Substitutions in an antibody Fv directed at a Flavobacterium DUF3892 protein

Target, a DUF3892 domain-containing protein from an unclassified Flavobacterium: MQKGKPKSAYLISGVWRDYGQVTHYAVHELYDPGVSGIRKFSKEKTIELVISSGLPFYTWEWNYDKGHFEMGEAIHAVHDHYLWTTSKNEMRKSLGHLISYSWLPDE

Starting Fv: VH: QVQLVQSGAEVKKPGASVKVSCKASGYTFTYFVIHWVRQAPGQGLEWMGEINPSIGKTNYNEKFKSRVTMTRDTSTSTVYMELSSLRSEDTAVYYCARMTDDLGMDLWGQGTTVTVSS VL: DIQMTQSPSSLSASVGDRVTITCRASQGVYFLLAWYQQKPGKAPKLLIYSADTLQTGVPSRFSGSGSGTDFTFTISSLQPEDIATYYCQQLFSIPLTFGQGTKLEIK

Co-folded model of the target and the binder:
């Protein structure tokens, strides 16, 4: 697995919540060929990366029927403070259909 | 319990400044962006700007950008909106509101009436 | 700036009537649209977010639909306590503009 900056994209596979609010995102780097392990980024850092990195962000969604992750919808920053996808259902979850990682330690 | 409580009514002369406070209680202050919206007598709602209380980042409506400053104090769970160089057209009720991640202002302060008159 | 145009600007209806208010955006805003109710002397109250999702505690007679540029707000059976001014707001890009409002009167 190659280390370093992603070649083509970032991926978001899950969230951490506190009192029902998203506090962190599980961010991966897409390499050719491969996907990095999870990095736990704050909501604010993740939004900053979406705005400024120059790379696209996509959801990285668990397919329960196939038993693996696959690329989902493009992620957009909305007025510098919120992340949304093009799919209405995914935004209603505030990326909340993604796996909860509240059991993982910080970094 | 969950509420935004604003400072009281203000009467100002043209050219003065006003600073309105908005204190959050009953929820985690830094988790929600706070927005400011005003309403002139008999008029509709006008978005003025927003502040992320976690990092202090602001975005202002260009109409107000030269005259508005929004700040926060995390130790008191309070945001402030200061509007300078007041004109009679700034007479309005000023509201703070929190914005959810699903994009709706689900909690509003009671409003602060600012009257600008000579 | 995205302009939000509500129709009608005012209307009068009887208790029990179906009431429909429309909101048109000058540019596409996806489904990032909210509806608010404001009673005289009070702060606005959120009724609907994401174009069609009912806020917790809001009666089921209120509903919303639409996406992109054309949005509809409906009260299925008007009640006396629904006398208010109703506003749409786009949440896609700053300034987060409101419609001019629709004043609803009973009679």
């Amino acid at each position: 697995m190659q280390k370093g900056k992603p070649k083509s994209a970032y991926l978001i596979s899950g969230v951490w919540r506190d009192y029902g609010q998203v506090t962190h995102y599980a961010v991966h780097e897409l390499y050719d060929p491969g996907v990095s392990g999870i990095r736990k980024f704050s909501k604010e850092k993740t939004i900053e990366l979406v705005i400024s990195s120059g790379l696209p962000f996509y959801t990285w969604e668990w397919n329960y029927d196939k038993g693996h992750f696959e690329m989902g919808e493009a992620i957009h920053a909305v007025h510098d403070h919120y992340l949304w996808t093009t799919s209405k259902n995914e935004m209603r979850k505030s990326l909340g259909h993604l796996i909860s990682y509240s059991w993982l330690p910080d970094e | 319990q969950v509420q935004l409580v604003q400072s009281g009514a203000e009467v100002k002369k043209p050219g003065a400044s006003v600073k309105v406070s908005c204190k959050a209680s009953g929820y985690t202050f830094t988790y929600f962006v706070i927005h400011w919206v005003r309403q002139a007598p008999g008029q509709g709602l006008e978005w003025m700007g927003e502040i992320n209380p976690s990092i202090g980042k602001t975005n202002y409506n260009e109409k107000f950008k030269s005259r508005v400053t929004m700040t926060r104090d995390t130790s008191t769970s309070t945001v402030y909106m200061e509007l300078s160089s007041l004109r009679s057209e700034d007479t309005a009720v000023y509201y703070c509101a929190r914005m959810t991640d699903d994009l709706g202002m689900d909690l509003w302060g009671q409003g602060t009436t600012v009257t600008v008159s000579s | 700036d995205i302009q939000m145009t509500q129709s009608p600007s005012s209307l009068s209806a009887s208790v029990g009537d179906r009431v429909t208010i429309t909101c048109r955006a000058s540019q596409g805003v996806y489904f990032l649209l909210a509806w608010y109710q404001q009673k005289p002397g009070k702060a606005p109250k959120l009724l609907i977010y994401s174009a069609d999702t009912l806020q917790t505690g809001v009666p089921s007679r209120f509903s919303g639909s639409g996406s992109g540029t054309d949005f509809t707000f409906t009260i299925s059976s008007l009640q006396p306590e629904d006398i208010a001014t109703y506003y749409c707001q786009q949440l896609f890009s700053i300034p987060l503009t409101f419609g001019q409002g629709t004043k609803l009167e009973i009679k």

The target site comprises strand residues, including D18, Q21, H81, Y82 and W84, the helical pair K43 and E44, and loop residues H79 and D80. Initially, heavy-chain CDR-H1 lies against D18 and Q21, CDR-H2 against E44 and H79 to H81, and CDR-H3 against K43, Y82, W84 and S94. The light chain meets V78, H79 and W84.

Numbering is sequential along each chain, and residues without a chain label belong to the target. All structures and binding effects are computed and would need experimental confirmation. Each variant is built from and compared with the working design, the best so far.

Variant 1. Heavy-chain D101F and D102G replace a salt bridge to K43 and a hydrogen bond to S94, while light-chain S50I alters a residue that grazes W84. The combination is expected to reduce affinity sharply. No reliable binding pose emerges, plausibly because neither new CDR-H3 side chain can make those polar contacts.

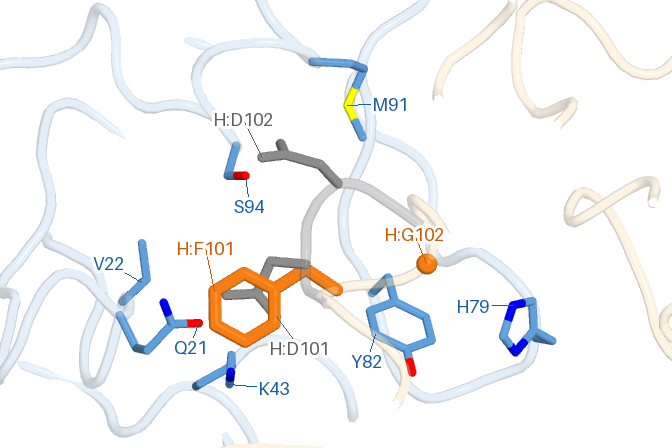
Heavy-chain D101F and D102G overlaid on the earlier pose near K43, Y82 and S94, with old side chains gray, new ones orange and target residues blue. Dashes in these pictures mark polar contacts in a single prediction; the text counts only contacts that most of the models share.

Variant 2. Heavy-chain S54T changes a residue at the edge of E44, light-chain L32T one resting on V78 and W84, and light-chain I94L one against H79. Affinity is expected to stay about the same. The threonines pack on E44 and W84 respectively, and the leucine retains H79. Light-chain F92 gains M91, but packing on V78, H81 and Y82 thins, so gains and losses may cancel. The starting Fv remains the working design.

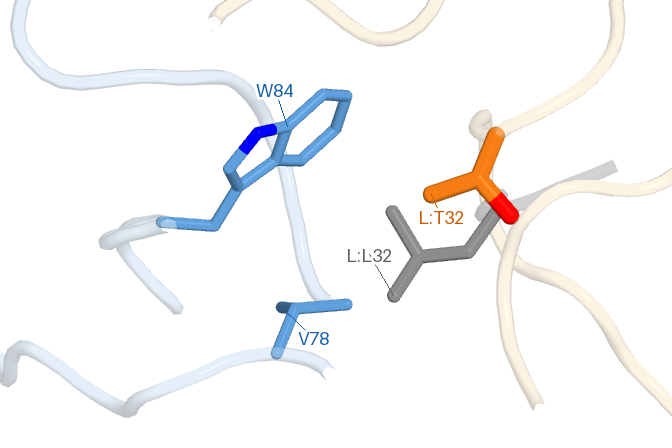
Light-chain L32T beside V78 and W84.

Variant 3. Light-chain I94Q and L96Y replace two aliphatic residues that pack on H79, and light-chain D52T changes one with no persistent contact. A large reduction in affinity is expected. The complex cannot be modelled with confidence, and added polarity or bulk around H79 is a possible cause.

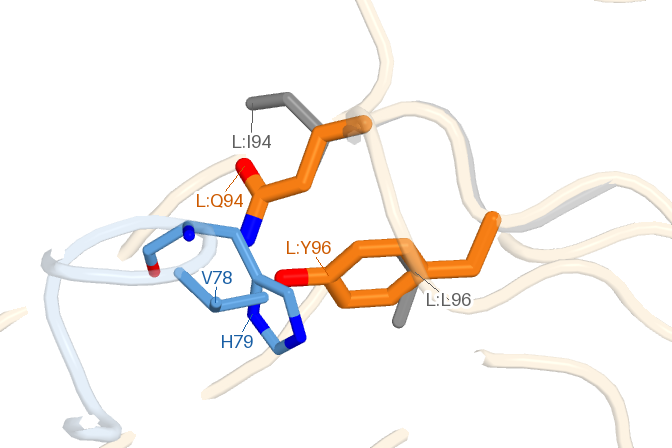
Light-chain L96Y and I94Q overlaid on the earlier pose near V78 and H79.

Variant 4. Heavy-chain L103Y alters the leucine lying on Y82 and W84. It comes with light-chain L96H, at H79, and light-chain T53E, which has no steady partner. Together they are expected to reduce affinity greatly, and the pose is uncertain. Rigid, partly polar rings may fit poorly where the two leucines sat.

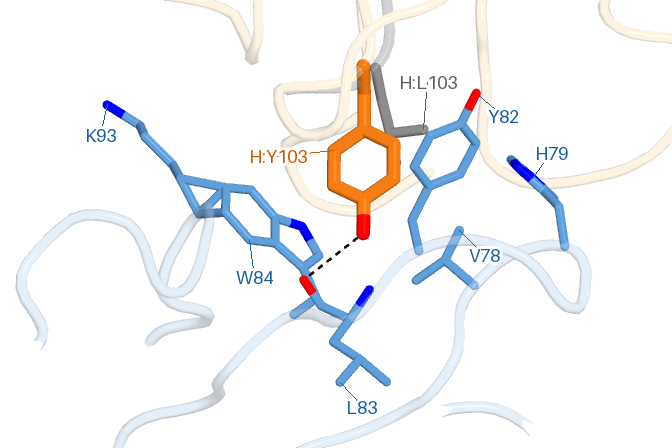
Heavy-chain L103Y near H79, Y82 and W84.

Variant 5. Heavy-chain K57F replaces a lysine that pairs with D80 and packs on H81, alongside heavy-chain S54T near E44 and light-chain L96I at H79. Little change in affinity is expected, and the working design stands. The phenylalanine keeps H81, the threonine reaches E44, and the isoleucine only brushes H79. Heavy-chain H35 gains a hydrogen bond to Y82 as heavy-chain E50 loses one to H81. The D80 salt bridge thus appears dispensable, or at least replaceable by other contacts.

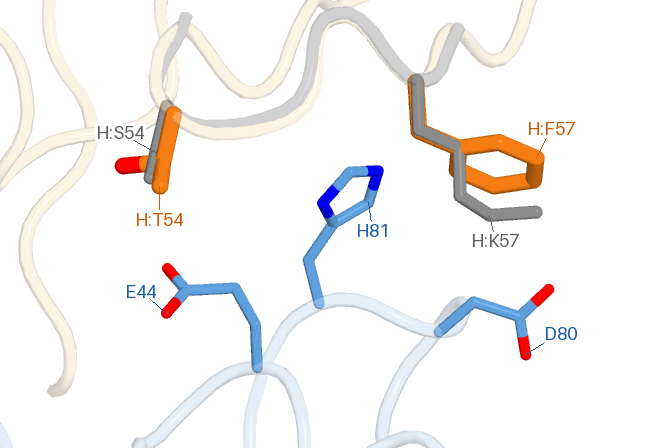
Heavy-chain K57F and S54T with E44, D80 and H81.

Variant 6. Three heavy-chain substitutions are combined: Y31R, where tyrosine hydrogen-bonds to D18 and covers Q21 and T23; N52I, against H81; and L103F, against Y82 and W84. This variant is expected to reduce affinity markedly and yields no dependable pose. Arginine could in principle pair with D18, but any such benefit is not evident, and the three effects cannot be separated.

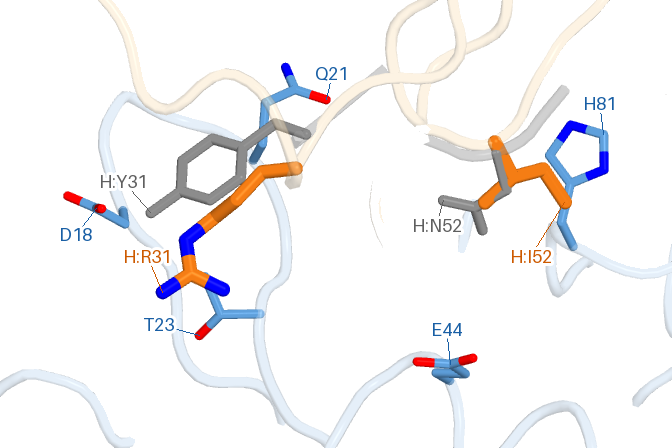
Heavy-chain Y31R and N52I with D18, Q21, T23, E44 and H81.

Variant 7. Heavy-chain L103E, light-chain S50D and light-chain L96R introduce charges at positions that touch Y82 and W84, the edge of W84, and H79, respectively. Expected affinity falls steeply. No pose is well defined, perhaps because burying charges against these rings costs too much in lost hydration.

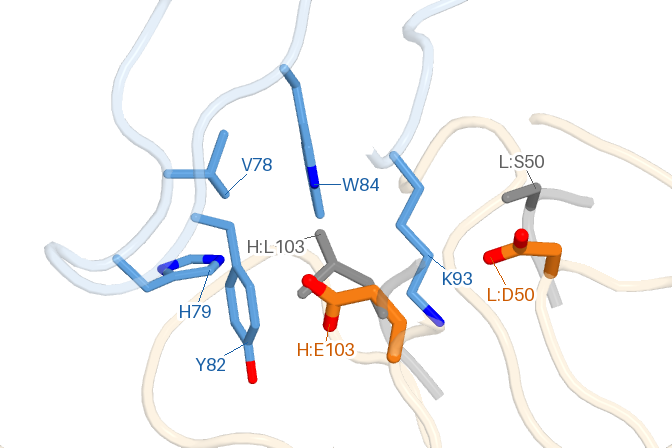
Heavy-chain L103E and light-chain S50D near H79, Y82 and W84.

Variant 8. Heavy-chain Y27W changes a residue with no regular contact, heavy-chain S54K one that skims E44, and light-chain I94F one packed on H79. The set is expected to enhance affinity and becomes the working design. The tryptophan reaches Y19, the lysine forms a salt bridge with E44, and the phenylalanine stays on H79. Heavy-chain Y31 and D101 add hydrogen bonds to Q21, although some contact with H81 and Y82 is lost. Charge pairing may offer what threonine at heavy-chain 54 could not, but the new aromatic packing could matter as much.

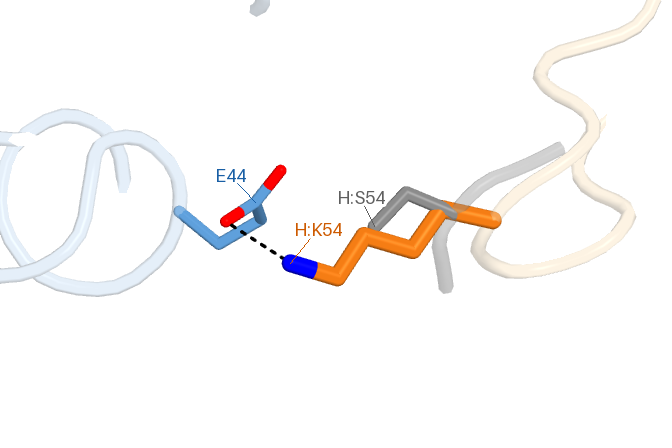
Heavy-chain S54K beside E44.

Variant 9. Heavy-chain Y31R replaces a tyrosine now spanning D18, Y19, Q21 and T23. Heavy-chain T100R and light-chain F31Y alter marginal contacts with Q21 and Y82, and with E90 to R92, respectively. The substitutions are expected to reduce affinity substantially, and no credible pose is found. Two long cationic side chains may crowd the area around Q21.

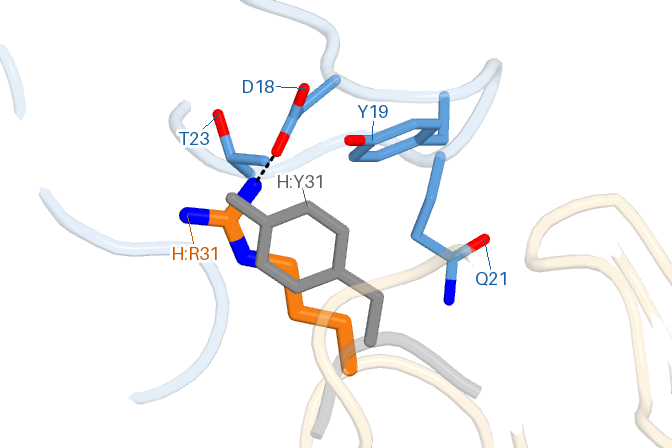
Heavy-chain Y31R with D18, Y19, Q21 and T23.

Variant 10. Heavy-chain Y31N changes the same tyrosine. Light-chain F31K replaces the ring skirting E90 to R92, and light-chain F92L a residue whose backbone hydrogen-bonds to H79. This combination is expected to enhance affinity, and all three are carried forward. The asparagine hydrogen-bonds to both the side chain and backbone of D18 and keeps Q21, while heavy-chain T28 also bonds to D18. The new light-chain residues make little or no contact, so a closer fit of CDR-H1 is the likeliest explanation.

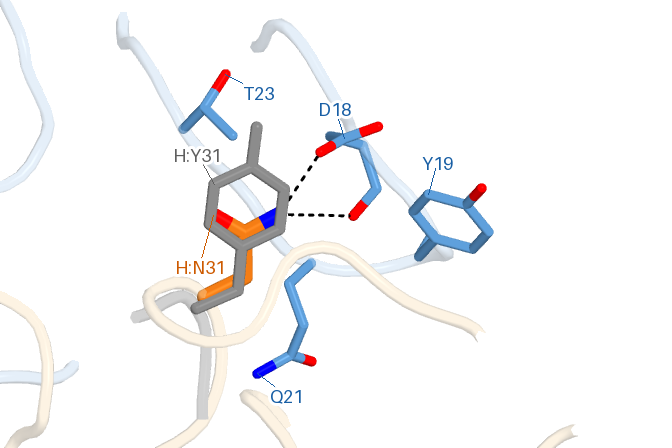
Heavy-chain Y31N with D18, Y19, Q21 and T23.

Variant 11. Heavy-chain N31W replaces the asparagine bonded to D18 and Q21, heavy-chain F32G removes a ring packed on Q21, and light-chain L92M alters a faint contact with V78 and H79. Affinity is expected to be much reduced. The tryptophan packs on D18 and T23 without the earlier hydrogen bonds, the glycine scarcely reaches Q21, and heavy-chain D101 loses Q21 altogether. Despite new contacts from heavy-chain T28 and R98, the network around Q21 appears weakened.

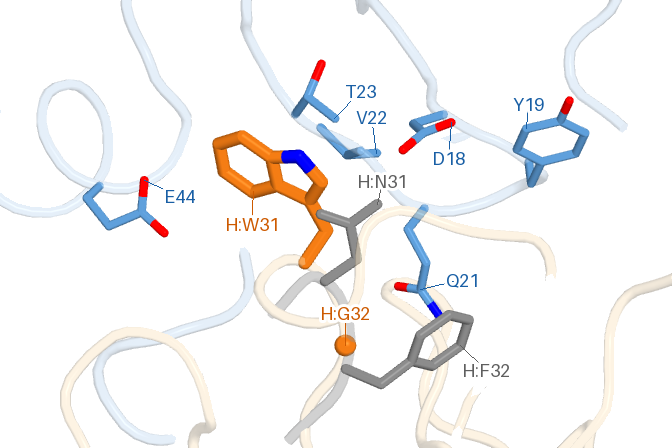
Heavy-chain N31W and F32G near D18, Y19, Q21 and T23.

Variant 12. Heavy-chain N31I again replaces that asparagine. Heavy-chain N52Y enlarges a residue now only grazing H81, and light-chain Y30S shrinks one lying on E90 and M91. These substitutions are expected to enhance affinity and enter the working design. The isoleucine packs on D18, Y19 and Q21, suggesting that a compact fit matters more here than hydrogen bonding. The tyrosine spans H81 and E44 and hydrogen-bonds to the latter, while the serine bonds to the M91 backbone. Any of the three could contribute.

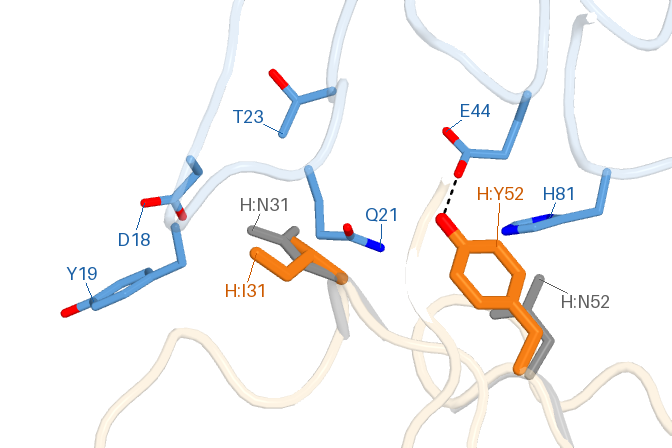
Heavy-chain N31I and N52Y with D18, Y19, Q21, E44 and H81.

Variant 13. Heavy-chain F32E and L103K put charges at positions packed on Q21 and on Y82 and W84, respectively, while light-chain F94Y adds a hydroxyl beside H79. A severe reduction in affinity is expected, with no trustworthy pose. Loss of two nonpolar contacts is a plausible reason, so the hydroxyl cannot be judged separately.

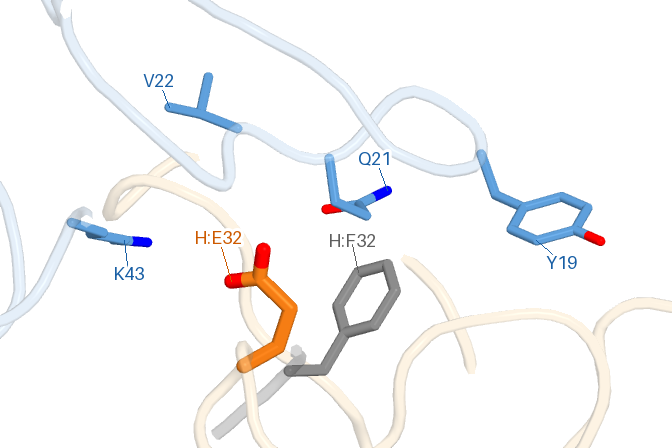
Heavy-chain F32E near Y19, Q21, V22 and K43.

Variant 14. Heavy-chain D101S shortens a residue that now pairs with K43, hydrogen-bonds to Q21, V22 and W84, and packs on Y82. Light-chain L91F changes a residue bonded through its backbone to H79, and light-chain L92F restores a peripheral ring nearby. The variant is expected to reduce affinity considerably. The serine keeps Q21 but loses K43, Y82 and W84. The backbone bond to H79 survives, although light-chain L96 slips off that histidine and light-chain L32 off M91. The missing carboxylate probably contributes, as may the added light-chain bulk.

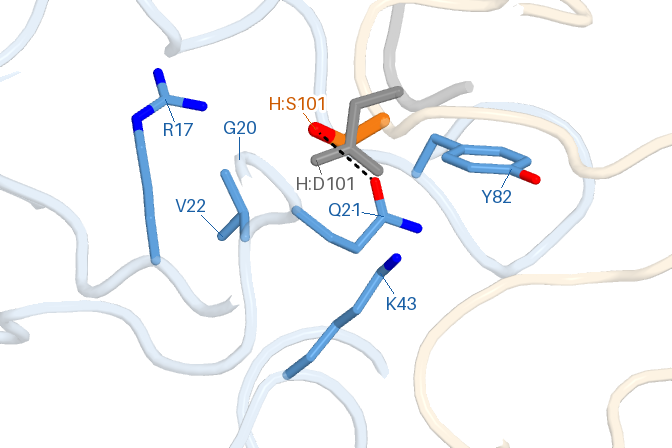
Heavy-chain D101S with Q21, V22, K43 and Y82.

Variant 15. Heavy-chain I55S changes a residue now without steady contact, heavy-chain K57D one just reaching D80, and light-chain L92R one bordering V78, H79 and M91. The expected result is a large reduction in affinity. The aspartate hydrogen-bonds to H79 and the other two make only glancing contacts, while heavy-chain Y52 loses E44 and heavy-chain T28 loses Y19. An acid near D80 may shift CDR-H2, though the contacts do not establish the cause.

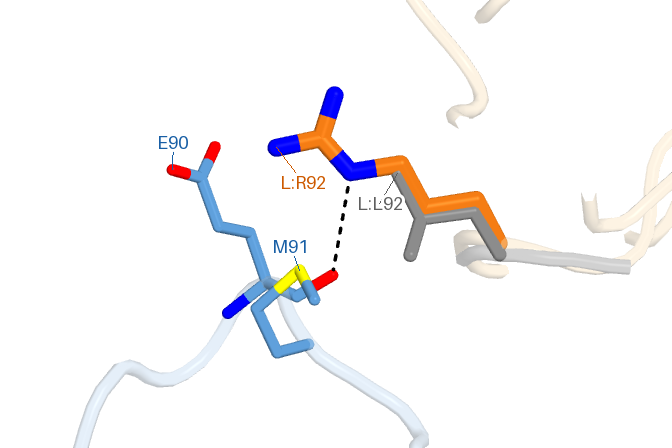
Light-chain L92R near E90 and M91, with the earlier binder overlaid on the new pose.

The best design overall is variant 12, which has a confidently modelled interface and is expected to bind far more tightly than the starting Fv. It carries heavy-chain Y27W, Y31I, N52Y and S54K, and light-chain Y30S, F31K, F92L and I94F.

Final Fv: VH: QVQLVQSGAEVKKPGASVKVSCKASGWTFTIFVIHWVRQAPGQGLEWMGEIYPKIGKTNYNEKFKSRVTMTRDTSTSTVYMELSSLRSEDTAVYYCARMTDDLGMDLWGQGTTVTVSS VL: DIQMTQSPSSLSASVGDRVTITCRASQGVSKLLAWYQQKPGKAPKLLIYSADTLQTGVPSRFSGSGSGTDFTFTISSLQPEDIATYYCQQLLSFPLTFGQGTKLEIK

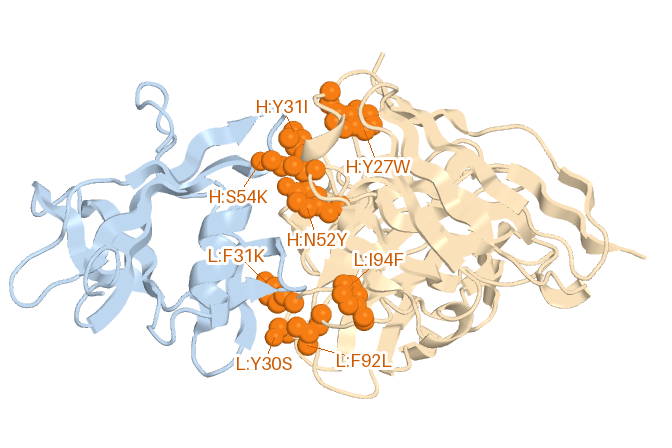
The final complex, with the target pale blue, the binder pale orange and side chains that differ from the start as orange spheres.

Because substitutions were always combined, individual preferences remain inferences. At the center of the site, the predictions favor heavy-chain D101 to pair with K43 and hydrogen-bond around Q21, D102 to bond with S94, and L103 to cover Y82 and W84. Around D18, Y19 and Q21, they favor heavy-chain W27 and F32 with a compact isoleucine or asparagine at 31. E44 suits a cation at heavy-chain 54 and a tyrosine at 52 that also reaches H81. H79 suits nonpolar side chains, phenylalanine at light-chain 94 and leucine or isoleucine at 96, while serine at light-chain 30 can bond to the M91 backbone.

The predictions disfavor variants that remove heavy-chain D101 or F32, put rings or charges at heavy-chain 103 or light-chain 96, or place arginine or tryptophan at heavy-chain 31. An acid facing D80 also warrants caution.